The target was nucleoside 2-deoxyribosyltransferase.

Target sequence: MESESNRRRLYFAAPLFCEAELDFNRRARDVLTSTFDVYLPQEEGGLLREMMRDGVPAQDAARLVFQRDLEALRTCSVLLISLDGRTIDEGAAVELGFAYALGKPCYGLQTDARRMLPIGNNPMIDCALRRVFRSLEELRSWAQSGGD

Starting minibinder sequence: QSSEEERRRIYRIKKELVKILIEILKEGDDVDTKRLIERVKELVEQIDDEKLRKAAYEKIRAAAKSGNPSGIISLIFSIYRALRKALS

Predicted complex (target, then binder):
Amino acid sequence: MESESNRRRLYFAAPLFCEAELDFNRRARDVLTSTFDVYLPQEEGGLLREMMRDGVPAQDAARLVFQRDLEALRTCSVLLISLDGRTIDEGAAVELGFAYALGKPCYGLQTDARRMLPIGNNPMIDCALRRVFRSLEELRSWAQSGGD
Amino acid sequence: QSSEEERRRIYRIKKELVKILIEILKEGDDVDTKRLIERVKELVEQIDDEKLRKAAYEKIRAAAKSGNPSGIISLIFSIYRALRKALS
Repeated sequence: MESESNRRRLYFAAPLFCEAELDFNRRARDVLTSTFDVYLPQEEGGLLREMMRDGVPAQDAARLVFQRDLEALRTCSVLLISLDGRTIDEGAAVELGFAYALGKPCYGLQTDARRMLPIGNNPMIDCALRRVFRSLEELRSWAQSGGD
Repeated sequence: QSSEEERRRIYRIKKELVKILIEILKEGDDVDTKRLIERVKELVEQIDDEKLRKAAYEKIRAAAKSGNPSGIISLIFSIYRALRKALS
């Protein structure tokens, strides 16, 4: 509960456009919280709403979202990308690219059987990843063993 | 008392940081980054909590090395988030 300051920060890059995605992302975060302080972009709206109440115009909201998440990427220790869905989320893929270029260790979570292909994902994504977890149970085991 | 005064001061500093952020979002690369960094320093000096002030100074030093507007935006988010947490 209050030990968040002692945990490494993990940026969770994932699609967040429907209830199923939002629920899955929360479940993935919950698996990780014993080891990581998880940055979950879908839960950061309060900061932006507060800044907007303090004077940021609505027309600047998209730039504010971009800068908020870029700050989180720059300060995280680890990135985890959800690869689930018929296509990989384009925003999450861009966030992976930023984190990799910043020298952050990057990992994947792919539980969606539809795209578990022998050839794998696009090389620009797969080659940036140290490991791809195939289930929340694998993710939990990794986190519980120290998340290295 | 002093805790309530510190909370009011932190709230005012948050609003002032937003004004700087808006200026950068409007002006882009045309902003005077040295002037804006000095404004952030002046706001941070008003923080009574030594740990918060010290952490903010470290972030200011990092932003001053880069000298570009994106570094100041990152600095503002970092300080604003820390101040928001201090109020909660």

All structures and effects on binding described here were computed, and none was measured experimentally.

The first trial made the replacement L25M in binder helix 1, where the leucine had a backbone hydrogen bond with target R63. The variant showed essentially no change in predicted affinity, so the starting design remained the parent sequence. The methionine lay against target D60, R63 and L64, while binder S70 gained a hydrogen bond to target E71 and binder I73 reached target L64. These contacts brought no evident advantage.

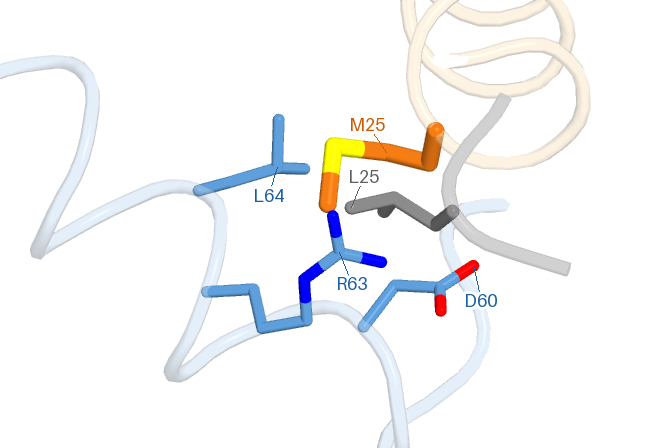
L25M is shown with target D60, R63 and L64, with the old side chain in gray, the new one in orange and target residues in blue. Only one of the repeated predictions is pictured each time, with dashes for its possible hydrogen bonds; the discussion ignores those that don't recur across predictions.

In binder helix 4, S78D replaced a serine that only grazed target E71. It was predicted to tighten binding and entered the parent sequence. The aspartate had no consistent target partner in this model. Elsewhere, binder S70 gained a hydrogen bond to target E71 and binder I73 met target L64, while binder Y80 lost its hydrogen bond to the backbone of target M51. The same two gains had accompanied the neutral L25M, so the contacts did not readily explain the improvement.

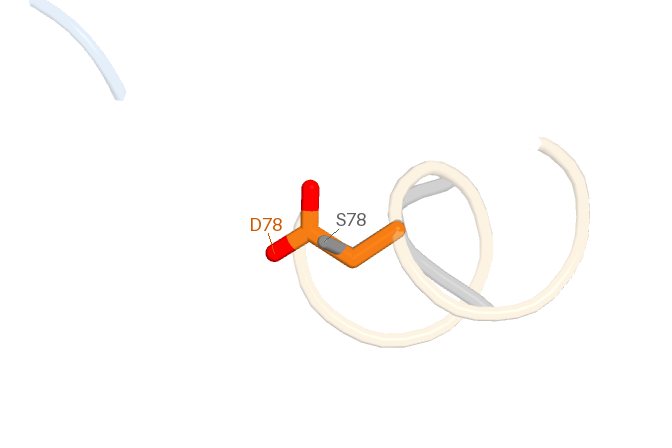
S78D is shown with the old binder superimposed on the new pose and no target residue near enough to draw.

G71A changed a helix 4 glycine in marginal contact with target E71. Computed affinity improved over the parent sequence, and the replacement was carried forward. The alanine made equally little contact with that glutamate. Because alanine favors helical structure more than glycine does, the benefit may have come from steadying the helix.

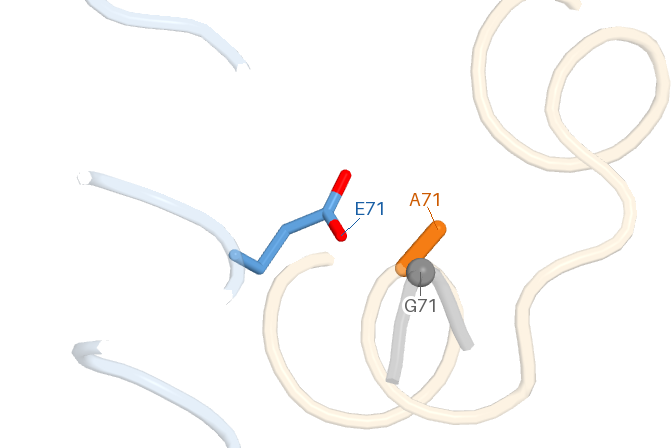
Binder replacement G71A is shown beside target E71.

Y80M replaced a helix 4 tyrosine that rested against target E50, M51 and D54 and hydrogen-bonded to D54. The replacement was detrimental to predicted binding and was discarded. The methionine touched target L47 and M51 but lacked the hydrogen bond. Binder V18 lost contact with target D54, G55 and V56, and binder R84 approached target G46 and the like-charged R49. A flexible nonpolar chain probably could not stand in for a broad ring bearing a hydroxyl.

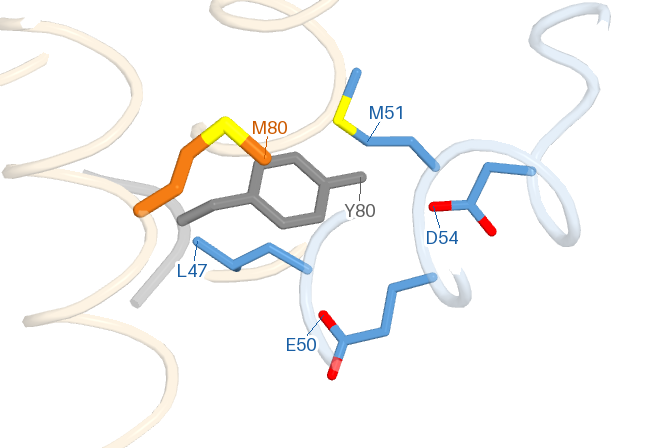
Y80M is shown with target L47, E50, M51 and D54.

A71L returned to binder position 71, where the alanine only brushed target E71. Here the replacement lowered modeled binding, and alanine was kept. Leucine engaged that glutamate no further. Although binder Y80 gained contact with target L47, binder S70, I73 and R81 lost interactions with target E71, L64 and L47, respectively. Together with G71A, this suggested that the position suited a small helix-forming residue and that extra bulk unsettled nearby contacts.

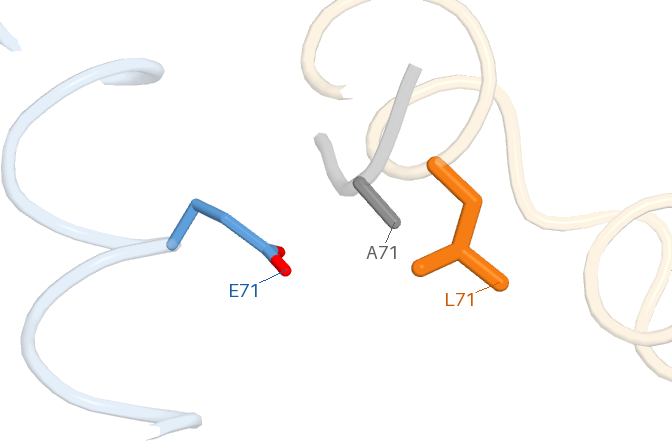
Binder replacement A71L is shown beside target E71.

F77H altered a helix 4 phenylalanine seated against target L47, M51 and R68. The variant's affinity was estimated to be lower than that of the parent sequence, and it was set aside. Histidine retained those partners and added target L64, which binder I73 no longer touched, while binder I22 and Y80 gained contacts. The decline therefore probably reflected the chemistry of the ring, with the smaller, more polar imidazole less suited to a largely hydrophobic patch.

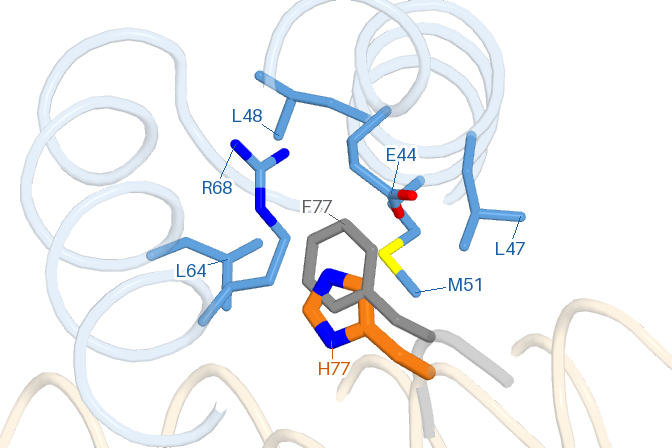
F77H is shown among target E44, L47, L48, M51, L64 and R68.

R81E reversed the charge of a helix 4 arginine that formed a salt bridge with target E44 and leaned on target L47. The variant gave no appreciable change in predicted affinity and was not adopted. Glutamate kept the contact with L47 but lost the salt bridge. Meanwhile, binder S74 gained hydrogen bonding to target R68 and binder V18 reached target M51, which may have offset the loss.

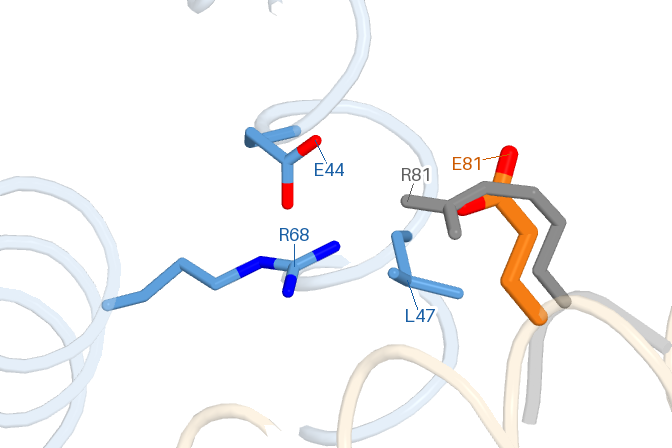
R81E is shown with target E44, L47 and R68.

Near the start of binder helix 4, S70G removed a serine that touched target Q67 and hydrogen-bonded to target E71 and R74. Introduced into the parent sequence, it preserved modeled binding, and serine was retained. Glycine made only slight contact with target E71, but binder N68 formed a new hydrogen bond to that residue, possibly compensating for the missing hydroxyl.

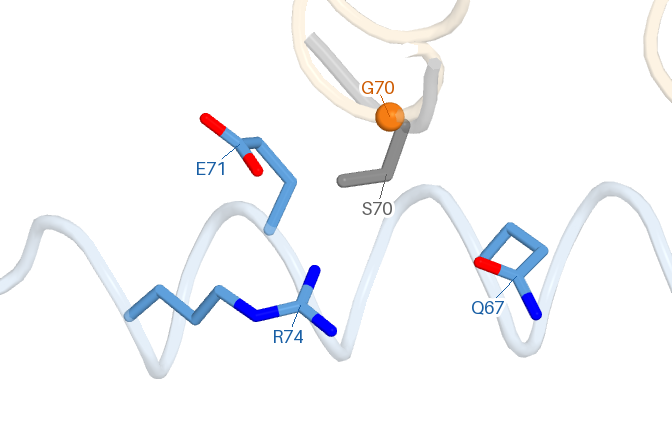
S70G is shown with target Q67, E71 and R74.

S74H enlarged a helix 4 serine that lay against target E71. Computed affinity declined from that of the parent sequence, and the replacement was dropped. Histidine contacted target R68, E71 and A72, and binder A71 also settled against target E71. The wider contact did not account for the decline, although the ring may have been awkward to accommodate where a serine had fitted.

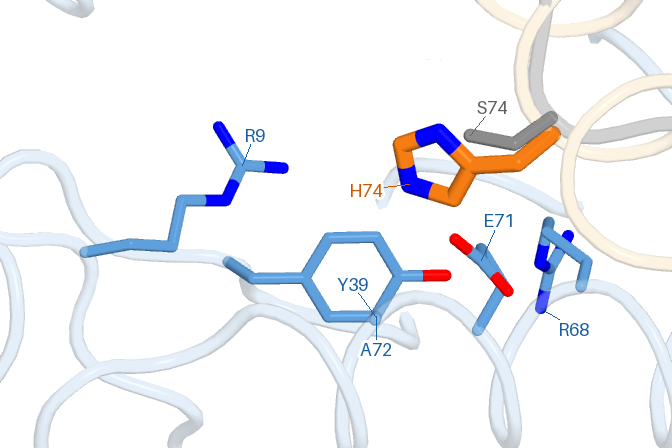
S74H is shown with target R9, Y39, R68, E71 and A72.

Toward the end of binder helix 4, R84L replaced an arginine that touched target L47 and formed a salt bridge with target E50. The replacement was beneficial for predicted binding and joined S78D and G71A in the parent sequence. Leucine rested against target E50, and binder K14 switched its salt bridge from target E50 to D54. Binder V18 gained contact with target M51, and binder S74 gained a backbone hydrogen bond with target R68. A compact, helix-favoring side chain against the nonpolar stem of the glutamate may have let both helices seat better.

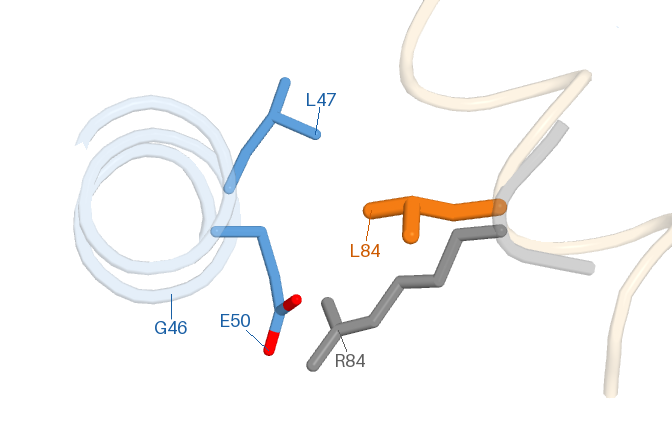
R84L is shown with target G46, L47 and E50.

N68Y changed a binder loop asparagine that scarcely reached target R74. Here the replacement kept predicted binding steady and was not carried forward. The tyrosine lay against that arginine, as aromatic rings often do, but the added contact apparently contributed little.

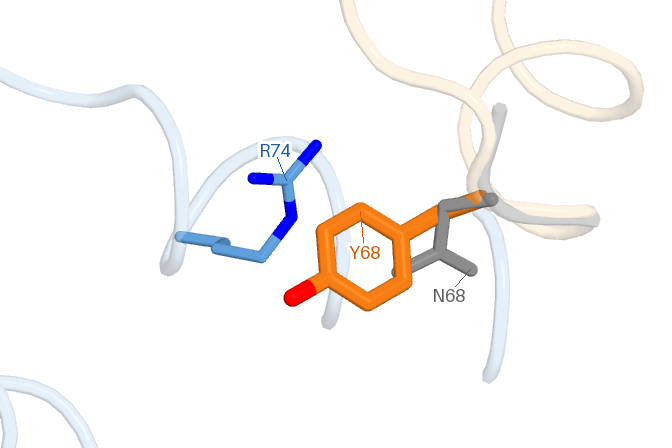
N68Y is shown beside target R74.

S70G was then tried in the parent sequence containing R84L, where the serine hydrogen-bonded to target E71. The variant's affinity was estimated to be close to that of the parent sequence, which stayed unchanged. Glycine again only skimmed the glutamate, this time without a substitute bond elsewhere. The serine's hydrogen bond thus appeared dispensable.

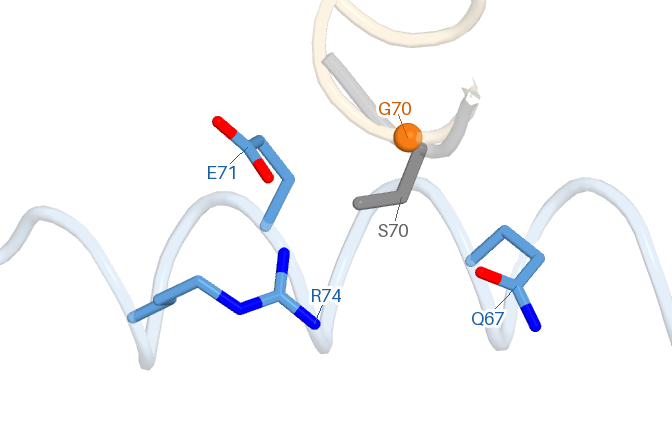
S70G is shown in the R84L background with target Q67, E71 and R74.

R8E reversed the charge of a helix 1 arginine that had no persistent contact with the target. Predicted affinity was essentially unchanged, and the replacement was not kept. Glutamate likewise found no partner, suggesting that charge at this position mattered little to the interface.

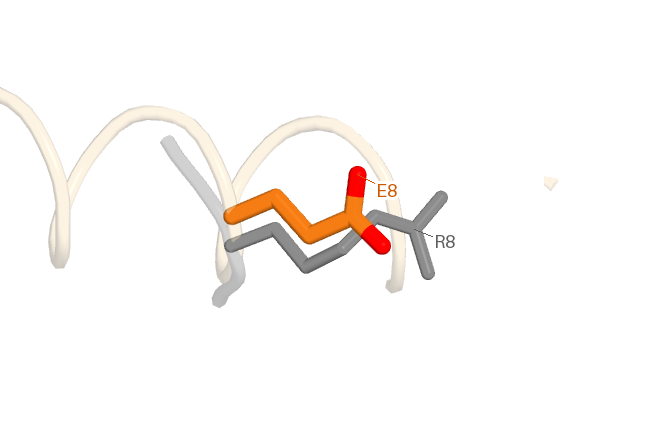
R8E is shown with no target residue near enough to draw.

In binder helix 3, A55E replaced an alanine that did not consistently touch the target. It preserved modeled binding, and the parent sequence kept its alanine. The longer, acidic side chain also formed no lasting contact, which probably explained the lack of effect.

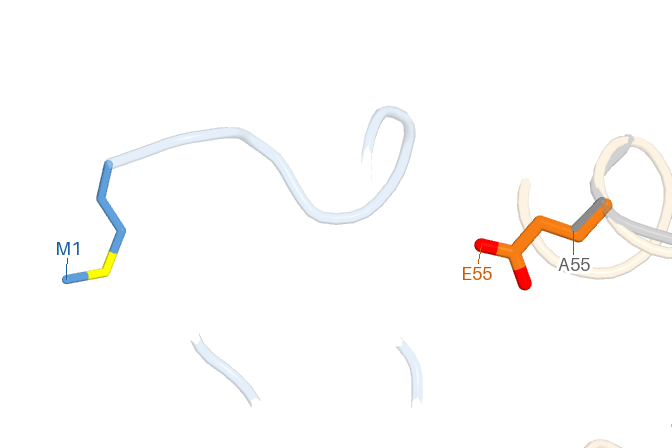
A55E is shown with target M1.

P69A exchanged the proline at the beginning of binder helix 4, another residue without a regular target partner. Computed affinity did not depart appreciably from that of the parent sequence, and proline was retained. Alanine did not engage the target either, and the backbone restraint of proline seemed unnecessary for the modeled interface.

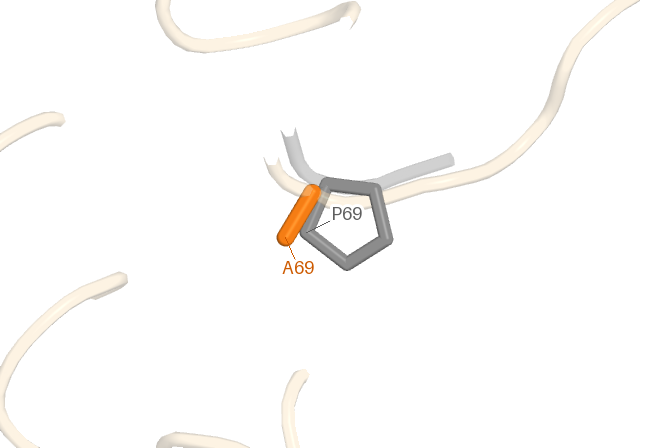
P69A is shown without target residues, none being close enough to draw.

K14R changed the helix 1 lysine that formed a salt bridge with target D54. The replacement was neutral for predicted binding and was not adopted. Arginine bridged to both target E50 and D54 and lay against the latter, while binder L84 gained contact with target L47. The added ion pair may have yielded little because charged groups give up favorable interactions with water in order to pair.

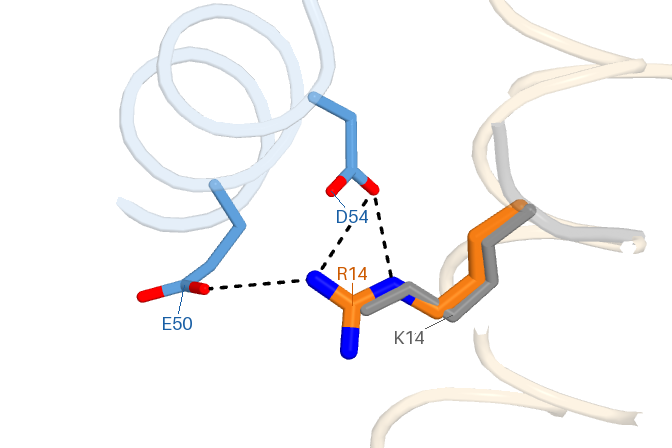
K14R is shown with target E50 and D54.

At the neighboring binder position, K15R replaced a lysine that rested against target D54. Here the replacement held modeled binding level, and lysine stayed. Arginine made the same contact without adding a salt bridge, consistent with the two long, basic side chains being interchangeable at this site.

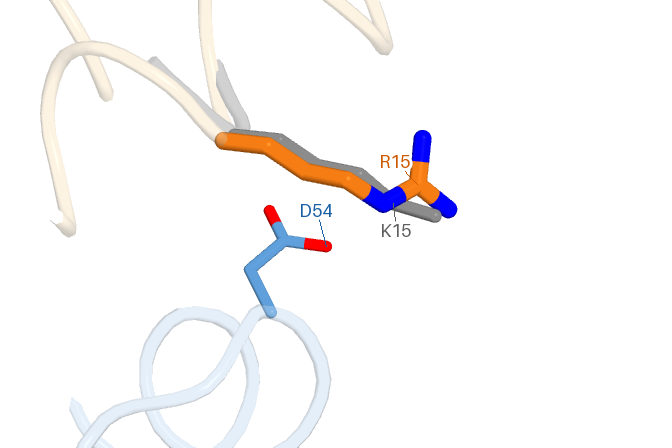
K15R is shown beside target D54.

Y80I revisited the helix 4 tyrosine, which now contacted target L47, E50, M51 and D54, with hydrogen bonds to D54 and the backbone of E50 and M51. The variant's affinity was estimated to be lower than that of the parent sequence, and tyrosine was kept. Isoleucine touched only target L47. Binder K15 and V18 lost contact with target D54, and V18 also with target M51, although binder K14, I22 and F77 gained interactions. As with methionine, the likely cause was loss of the tyrosine's reach and hydrogen bonding, though neither trial separated the two.

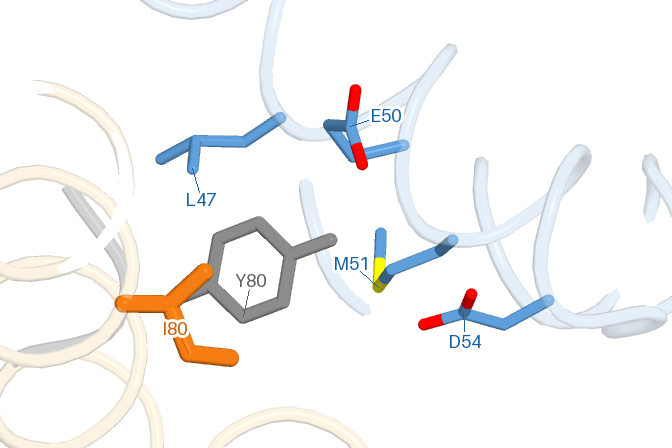
Y80I is shown with target L47, E50, M51 and D54.

The best design overall was G71A+S78D+R84L, which ranked far above the starting design in predicted binding and had a confidently modeled interface. In that model, binder D78 formed a salt bridge with target R68, a possible contribution that had not been apparent when the aspartate was introduced.

Final sequence: QSSEEERRRIYRIKKELVKILIEILKEGDDVDTKRLIERVKELVEQIDDEKLRKAAYEKIRAAAKSGNPSAIISLIFDIYRALLKALS

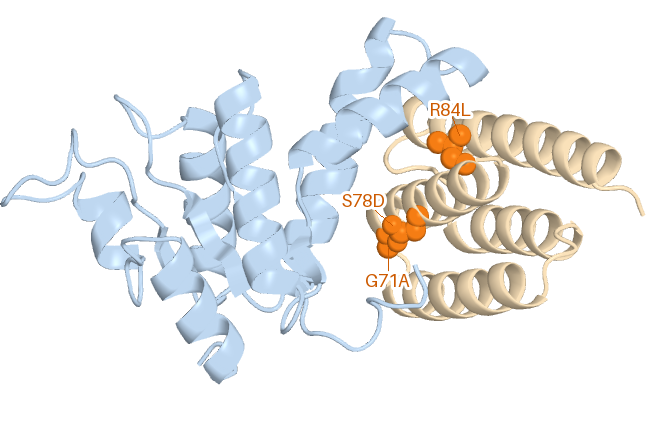
The final complex is shown with the target in pale blue, the binder in pale orange and the side chains changed by G71A+S78D+R84L as orange spheres.

Taken together, the predictions favored a binder built around two aromatic residues on helix 4: a nonpolar ring at position 77 against target L47, M51, L64 and R68, and a tyrosine at position 80 that both covered target L47, E50 and M51 and hydrogen-bonded to target D54. On helix 1, hydrophobic V18, L21, I22 and L25 covered the adjoining target surface, including M51, V56, P57 and L64, although only position 25 was varied. Either lysine or arginine served at binder positions 14 and 15, facing target D54.

Around this core, the predictions favored alanine at binder position 71, aspartate at 78 and leucine at 84. They disfavored histidine at 77, methionine or isoleucine at 80, and the bulkier residues tried at 71 and 74. Additional contacts at binder positions 14, 25 and 68 brought no predicted gain, and the polar interactions at 70 and 81 appeared dispensable. The models thus favored keeping the aromatic pair and the small residues at 71 and 74 over simply adding contacts or salt bridges.